Client: An arginine sits in a loop of my target, a bacterial 4-oxalocrotonate tautomerase domain-containing protein, facing a 76-residue minibinder with two helices. What does this site want?

The target sequence is MPLTKISLAKGKDKDFLEKLKKEVLSSIIDVLNLPDDDKNIFLMEYERDFFEMKEPYKYLIEISMFSGRTNNTKKILFSKIVERLNNALNIEKESIFIFINEQPLENWGVRGGKSAKDINLDFKVNV

The starting binder is SDRDRALRQRYLESAERYMQTARKLAAQLRAAREELANAGGEDRERIKQTIDLLQDFLAAALLEYRMDMGSARALS

Modelled complex:
């Protein structure tokens, strides 16, 4: 159930923005092994004067997700996003800032206002 | 109600997809652990990385399964 926000300054055409959103979403689905319909991504453009990042950063990608993913999975996610955006859109790799915001189940209000912690049945599943 | 039954069915179908994913991942994890037991040298680190990913994916799939089942039971 990852939630992704992409932030950048205005100046890109619509085809660029659609592809940016698509590549980031596909990277997340692929690396986190998510169902194809687990799509929660939105993009915000800022007026130039209201978007400022330390050089060389031009893109902020914030990914909120359930706690418990391994460090190795997160490393692969960072690399995959940066590589795909560079390859597909010629975005400089050093311009991409990725922030993962992991949260425990009690911080997720889902299923009509229920806590994800309360929904999660605490039993062992044998596979 | 008819709405509750339809929603419950949606959660059960989602839970089944996650269970199928979990079973596939568990089988892959068992195979990777066998491969590690027989591996030497340079292959060991690659296989350990694969095991780490499969464990991560399996835990995530089982969490989603338990949440879907919890949601379905609340509607029964």
């Amino acid at each position: 159930m990852p939630l992704t926000k992409i932030s950048l300054a205005k100046g890109k055409d619509k085809d660029f923005l659609e592809k940016l959103k698509k590549e980031v979403l596909s990277s997340i689905i692929d690396v986190l092994n998510l169902p194809d319909d687990d799509k929660n991504i939105f993009l915000m453009e800022y007026e130039r004067d209201f978007f400022e990042m330390k050089e060389p950063y031009k893109y902020l990608i914030e990914i909120s997700m359930f706690s418990g993913r391994t460090n190795n999975t997160k490393k692969i996610l960072f690399s995959k996003i940066v590589e795909r955006l560079n390859n597909a859109l010629n975005i400089e790799k050093e311009s991409i800032f990725i922030f993962i915001n992991e949260q425990p189940l009690e911080n997720w209000g889902v299923r009509g206002g229920k806590s994800a912690k309360d929904i999660n049945l605490d039993f062992k599943v044998n596979v | 109600s008819d709405r509750d039954r339809a929603l419950r069915q949606r959660y059960l179908e989602s839970a089944e997809r996650y269970m199928q994913t979990a079973r596939k991942l568990a089988a892959q994890l068992r195979a990777a652990r066998e491969e590690l037991a027989n591996a030497g040298g340079e292959d060991r680190e690659r296989i350990k990385q694969t095991i780490d990913l499969l464990q991560d994916f399996l835990a995530a799939a089982l969490l989603e399964y338990r949440m879907d089942m919890g949601s379905a039971r609340a509607l029964s």

Consultant: That is the target's Arg69, which meets the binder's second helix. All structures and outcomes here are computed predictions, not measurements, and real binding may differ.

Client: Every edit is on the binder. What about alanine 60 to leucine with arginine 66 to lysine?

Consultant: Ala60 grazes target Arg69, while Arg66 hydrogen-bonds to the target's Asn120 and Leu121 backbone and rests against its Phe123. This variant ranks far worse, with no reliable placement. Lysine may fail to replace arginine's bonds, but either edit could be responsible.

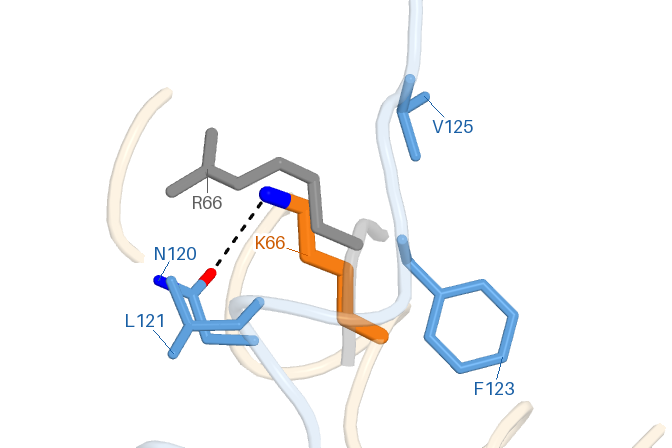
Arginine 66 to lysine, with the old side chain gray, the new one orange, and target Asn120, Leu121, Phe123 and Val125 blue. Dashes in these pictures mark polar contacts in a single prediction; only those that persist from model to model count as bonds in the text.

Client: And tyrosine 11 to glutamine with glutamine 49 to proline?

Consultant: Tyr11 lies against target Arg111, and Gln49 brushes target Asn72. The result is a far poorer predicted binder, lacking a dependable pose. Proline could disrupt the second helix, and losing the aromatic ring may also matter.

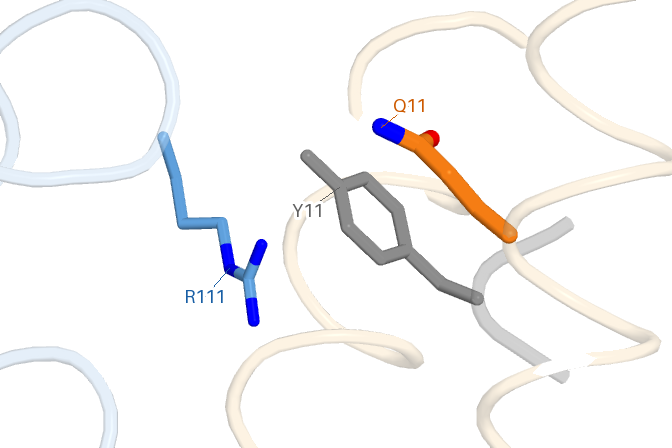
Tyrosine 11 to glutamine, beside target Arg111.

Client: How about leucine 25 to isoleucine with phenylalanine 57 to asparagine?

Consultant: Leu25 just reaches target Asn33, and Phe57 covers target Val31, Leu32 and Asn33. The variant ranks better and becomes the working design. Ile25 settles against target Asn33, while Asn57 hydrogen-bonds to the target's Val31 backbone and Arg69. An amide plausibly satisfies polar groups that a ring cannot, though the edits share the credit. Binder Arg17 and Tyr18 also gain polar contacts with target Asp37 and Asp38.

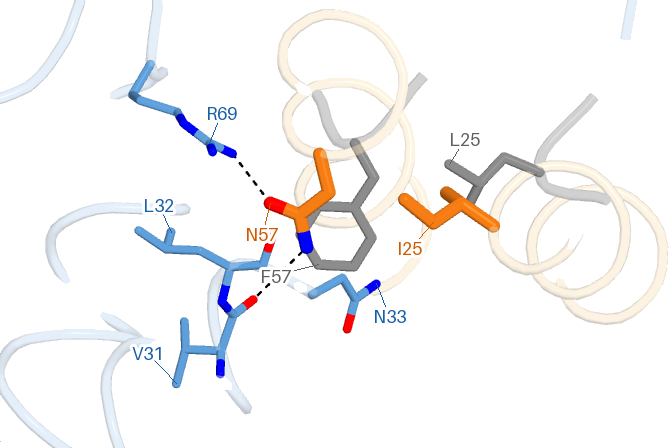
Phenylalanine 57 to asparagine and leucine 25 to isoleucine, with target Val31, Leu32, Asn33 and Arg69.

Client: What of isoleucine 25 to tyrosine with methionine 67 to phenylalanine?

Consultant: Ile25 touches target Asn33, and Met67 nestles among target Phe66, Ala116, Ile119 and Asn120. The pair is predicted to be strongly deleterious, and no trustworthy complex emerges. Either rigid ring may be too bulky for its space.

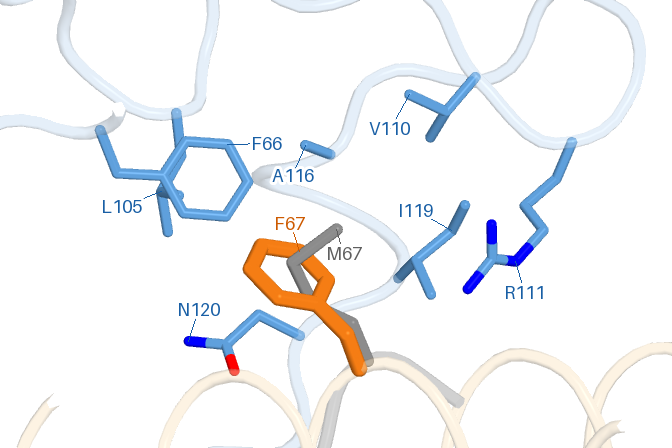
Methionine 67 to phenylalanine, among target Phe66, Ala116, Ile119 and Asn120.

Client: And alanine 60 to leucine with arginine 73 to lysine?

Consultant: Ala60 skims target Arg69, and Arg73 leans on target Leu121. The modelled interaction gets weaker. Leu60 makes only glancing contacts, Lys73 holds none steadily, and binder Asn57 loses its bond to target Arg69, perhaps through crowding. Since Leu60 permits a pose here, Lys66 looks the more suspect edit in the first variant.

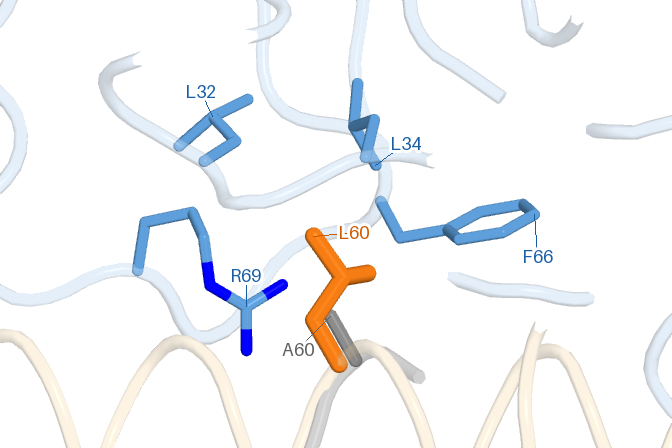
Alanine 60 to leucine, near target Leu32, Leu34, Phe66 and Arg69.

Client: What happens with aspartate 56 to leucine and arginine 66 to lysine?

Consultant: Asp56 hydrogen-bonds to target Thr70 and Thr73, and Arg66 to target Asn120 and Leu121. This variant underperforms badly in silico, leaving its placement uncertain. Leucine's side chain cannot make aspartate's bonds, a likely cost, although Lys66 again clouds the attribution.

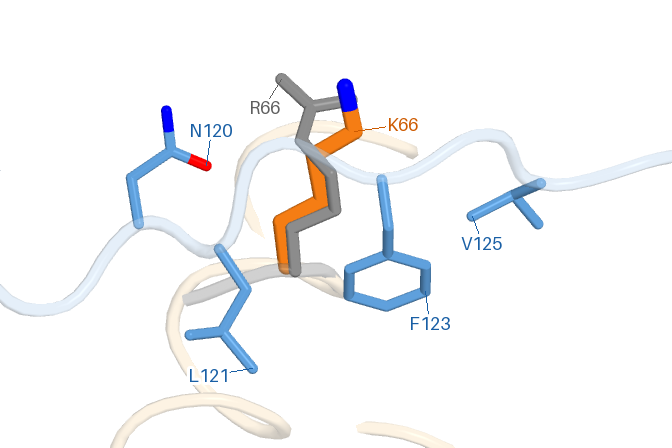
Arginine 66 to lysine, laid onto the earlier design's pose, with target Asn120, Leu121 and Phe123.

Client: How about threonine 21 to tyrosine with alanine 22 to valine?

Consultant: Thr21 lightly meets target Asn33 and Pro35, as Ala22 does target Val127. The variant ranks worse. Tyr21 spreads over target Asn33, Leu34 and Pro35, but Val22 has no stable partner, and binder Met19 and Ala26 lose target Val125 and Val127. Added bulk may lever the first helix away from the target's tail.

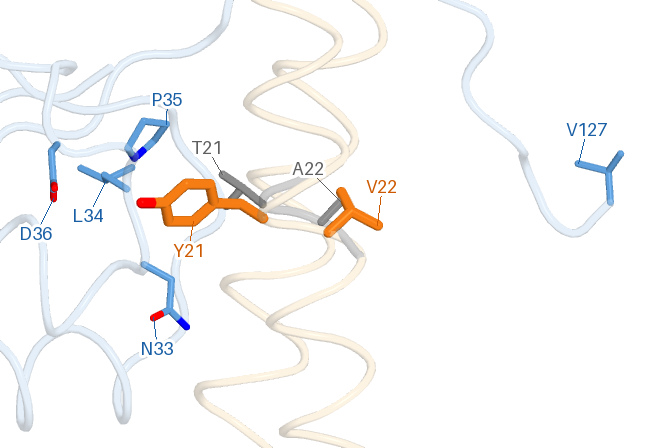
Threonine 21 to tyrosine and alanine 22 to valine, with target Asn33, Leu34, Pro35 and Val127.

Client: And aspartate 56 to asparagine with asparagine 57 to aspartate?

Consultant: Asp56 engages target Arg69, Thr70 and Thr73, while Asn57 bonds to the target's Val31 backbone and Arg69. The swap gives a much poorer predicted binder without a credible pose. Net charge is unchanged, so placement probably matters: aspartate at 57 cannot donate a hydrogen bond to a backbone carbonyl.

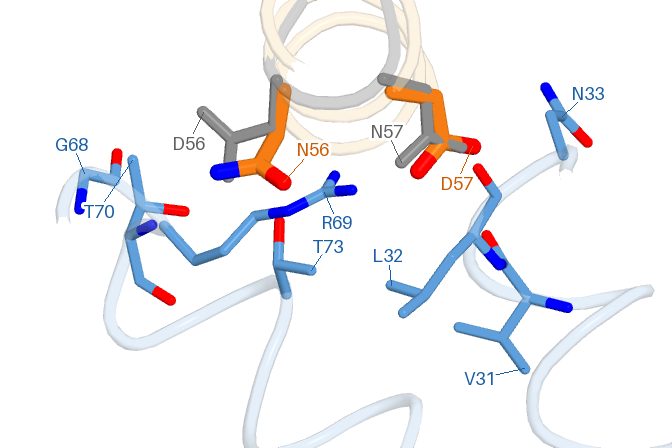
Aspartate 56 to asparagine and asparagine 57 to aspartate, laid onto the earlier design's pose, with target Val31, Arg69, Thr70 and Thr73.

Client: What of isoleucine 25 to valine with leucine 54 to valine?

Consultant: Both residues meet target Asn33, Leu54 only faintly. The pair is predicted to be neutral, so the working design stays. Val25 keeps that contact and Val54 drops it. Hydrogen bonds come and go elsewhere, but these positions seem to tolerate trimming.

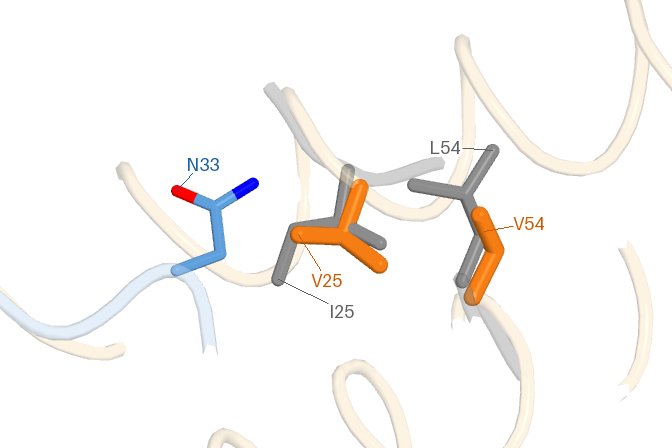
Isoleucine 25 to valine and leucine 54 to valine, around target Asn33.

Client: How about alanine 26 to valine with aspartate 68 to arginine?

Consultant: Ala26 touches target Val127, and Asp68 forms a salt bridge with target Arg111. The variant outperforms the working design in silico, and both edits carry forward. Val26 stays on target Val127, now joined by binder Leu62, while Arg68 merely grazes target Met1. Fuller hydrophobic packing may explain the gain, though neither edit is isolated. The old salt bridge appears dispensable.

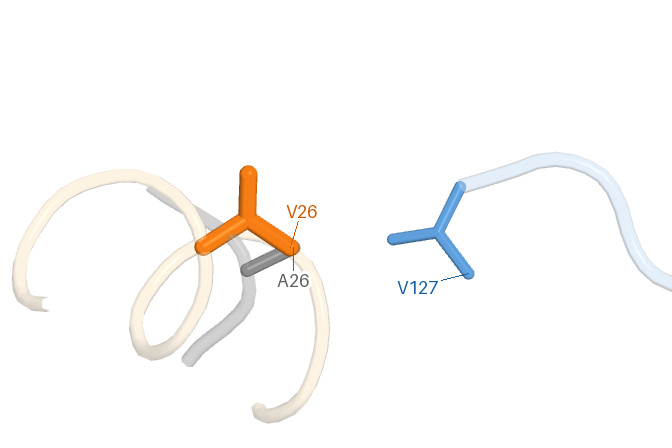
Alanine 26 to valine, beside target Val127.

Client: And threonine 21 to serine with alanine 61 to valine?

Consultant: Thr21 now rests on target Asn33, and Ala61 has no consistent contact. The modelled interaction gets stronger, making this the working design. Both new residues only brush the target around Asn33, which explains little. The benefit may be indirect, since binder Asn57 gains a hydrogen bond to that residue, and binder Arg66 bonds again to the target's Leu121 backbone.

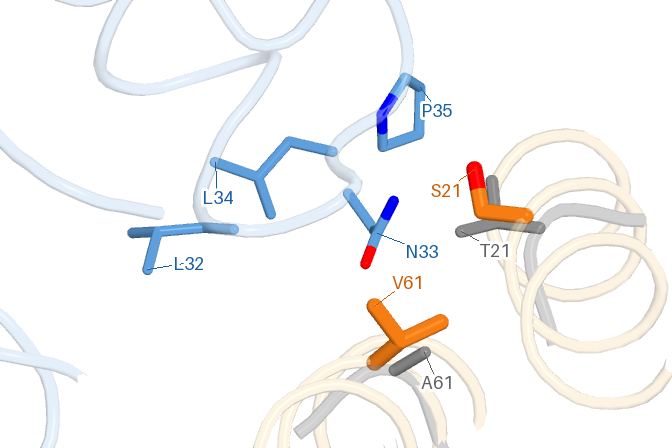
Threonine 21 to serine and alanine 61 to valine, with target Leu32, Asn33, Leu34 and Pro35.

Client: What happens with aspartate 56 to threonine and glutamate 64 to tryptophan?

Consultant: Asp56 has a salt bridge to target Arg69 and bonds to target Thr70 and Thr73. Glu64 bonds to the target's Met1 backbone and touches its Phe66, near its like-charged Asp38. This variant ranks far worse. Thr56 keeps the bond to target Thr73 but loses the others, and Trp64 packs without hydrogen bonding. Those losses probably outweigh any relief of charge repulsion.

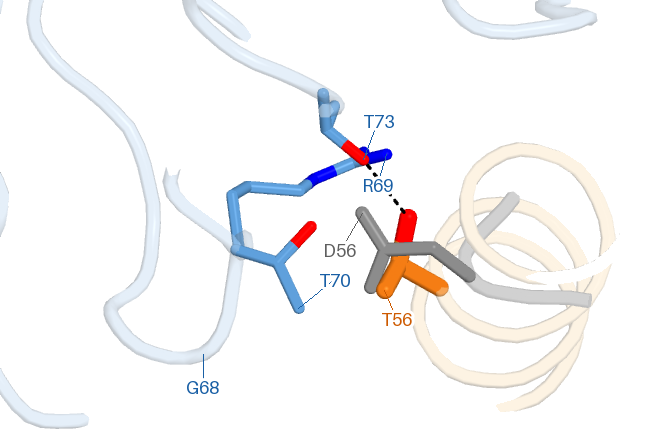
Aspartate 56 to threonine, with target Gly68, Arg69, Thr70 and Thr73.

Client: How about aspartate 56 to glutamate with asparagine 57 to isoleucine?

Consultant: Asp56 holds that same network, and Asn57 bonds to target Val31, Asn33 and Arg69. Together the edits are predicted to be severely deleterious, and the binder finds no convincing position. Glutamate keeps the charge but may be too long, while isoleucine has no polar group to offer.

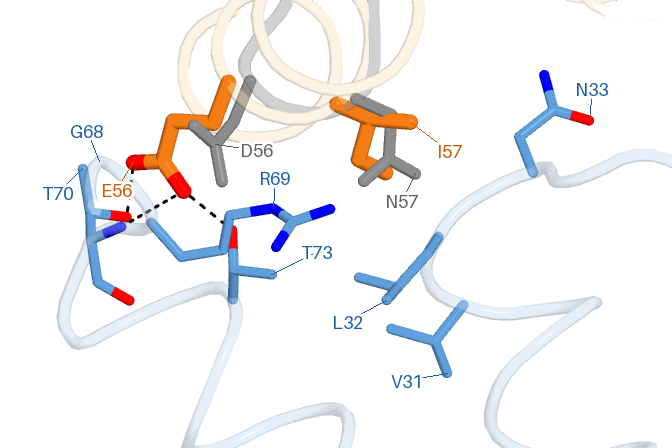
Aspartate 56 to glutamate and asparagine 57 to isoleucine, with target Val31, Asn33, Arg69 and Thr70.

Client: And glutamine 28 to valine with asparagine 57 to valine?

Consultant: Gln28 scarcely reaches target Asn33, whereas Asn57 makes the bonds just described. The modelled interaction gets much weaker. Val28 has no lasting contact, and Val57 lies against target Leu32 and Asn33 without hydrogen bonds. Given how little Gln28 touches, the missing amide at 57 is the likelier cause.

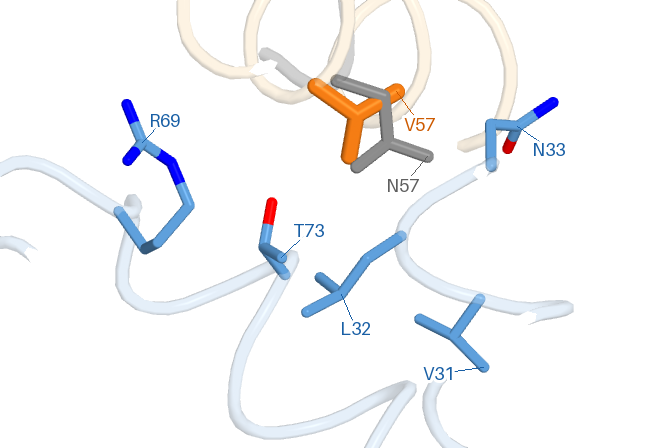
Asparagine 57 to valine, with target Val31, Leu32, Asn33 and Arg69.

Client: What of leucine 53 to glutamine with leucine 54 to alanine?

Consultant: Leu53 sits against target Thr73 and Ile76, and Leu54 skims target Asn33. This is a poorer predicted binder. Gln53 keeps target Ile76 and bonds to the target's Val31 backbone, but leaves its Thr73, and Ala54 makes no steady contact. The new bond apparently fails to repay the lost hydrophobic packing.

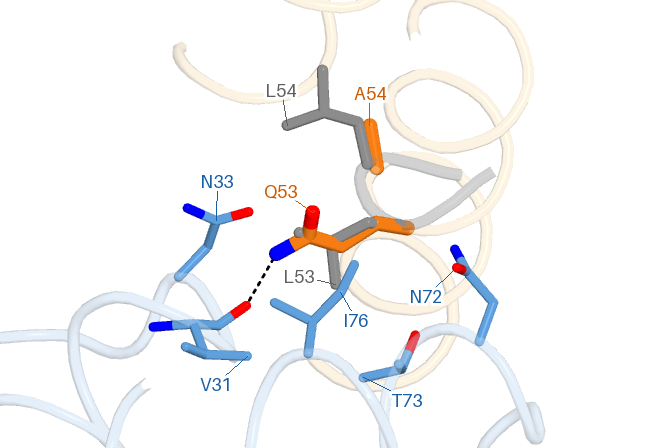
Leucine 53 to glutamine and leucine 54 to alanine, with target Val31, Asn33, Thr73 and Ile76.

Client: How about alanine 22 to tryptophan with isoleucine 25 to leucine?

Consultant: Ala22 contacts target Val127, and Ile25 target Asn33. The variant underperforms in silico. Leu25 keeps its partner and Trp22 covers target Val125 and Val127, but binder Met19 and Leu62 lose the latter. The large ring may displace its neighbours, which fits the earlier variant with valine at 22.

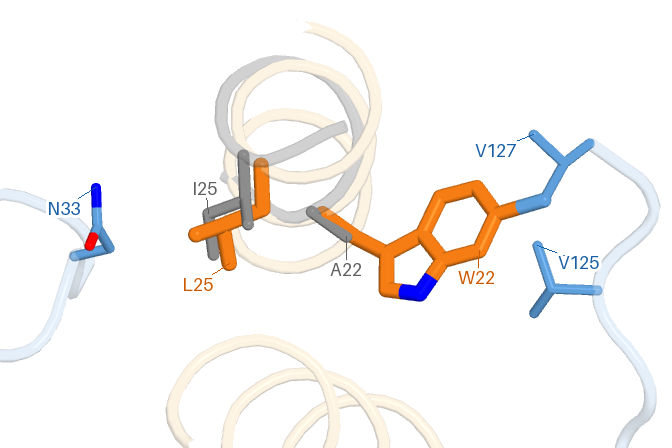
Alanine 22 to tryptophan and isoleucine 25 to leucine, with target Asn33, Val125 and Val127.

Client: And glutamine 49 to asparagine with methionine 67 to leucine?

Consultant: Gln49 bonds through its backbone to target Asn72, and Met67 now touches target Phe66, Ala116 and Leu121. The pair ranks worse. Asn49 retains the bond, while Leu67 trades target Leu121 for target Ile119 and Asn120. Branched leucine may fit less well than flexible methionine, but the contacts offer no clear explanation.

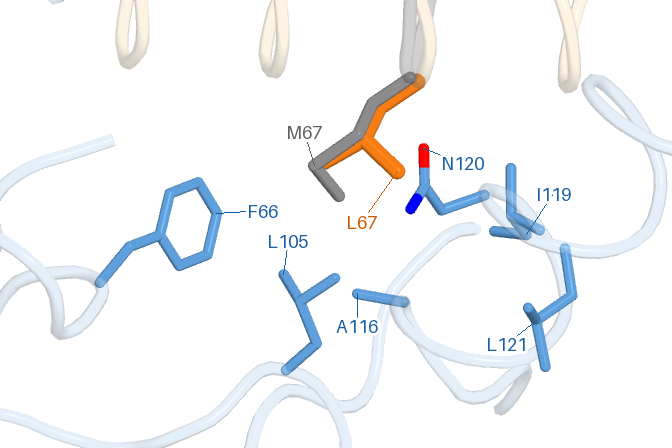
Methionine 67 to leucine, among target Phe66, Ala116, Ile119, Asn120 and Leu121.

Client: What about arginine 68 to valine with serine 71 to glutamine?

Consultant: Arg68 grazes target Met1, and Ser71 meets target Arg111. The variant ranks about the same and is not carried forward. Val68 has no regular partner, and Gln71 touches target Arg111 and Ile119. This edge of the interface seems permissive.

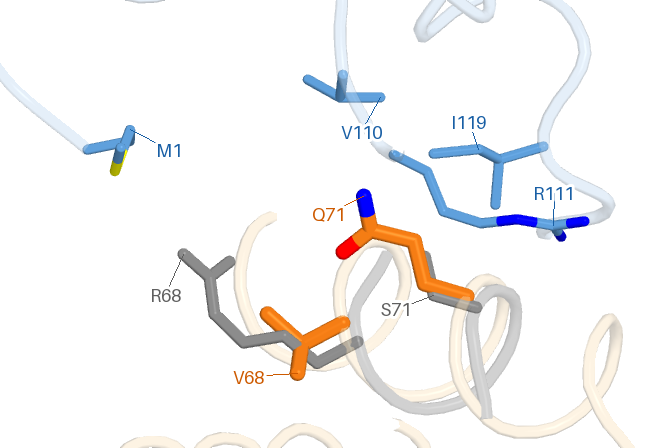
Serine 71 to glutamine and arginine 68 to valine, with target Met1, Arg111 and Ile119.

Client: Which design ranks best overall?

Consultant: The working design carrying Ser21, Ile25, Val26, Asn57, Val61 and Arg68. It ranks far better than the start, and its interface is predicted with confidence.

Its sequence is SDRDRALRQRYLESAERYMQSARKIVAQLRAAREELANAGGEDRERIKQTIDLLQDNLAAVLLEYRMRMGSARALS

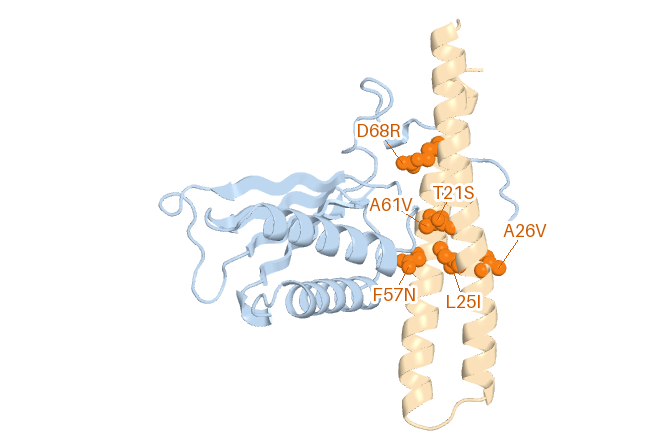
The whole final complex, with the target pale blue, the binder pale orange, and side chains that differ from the start as orange spheres.

Client: So what does this target want from a binder?

Consultant: The predictions favor a precise polar centre: aspartate at binder position 56 for target Arg69, Thr70 and Thr73, beside asparagine at 57 for the target's Val31 backbone, Asn33 and Arg69. Around it, they favor leucine at 53 against target Ile76, arginine at 66 along the target's Leu121 and Phe123 backbone, and methionine at 67 against target Phe66. Compact side chains suit binder positions 21, 22, 25, 26, 60 and 61, with Ala22 and Val26 offering hydrophobic surface to target Val127. Binder positions 68 and 71 look more forgiving.

Because the edits come in pairs, these individual preferences remain inferences. The predictions argue against swapping or replacing the residues at 56 and 57, lysine at 66, proline within the second helix, and large rings at 21, 22, 25 or 67, even where a bigger side chain touches more of the target.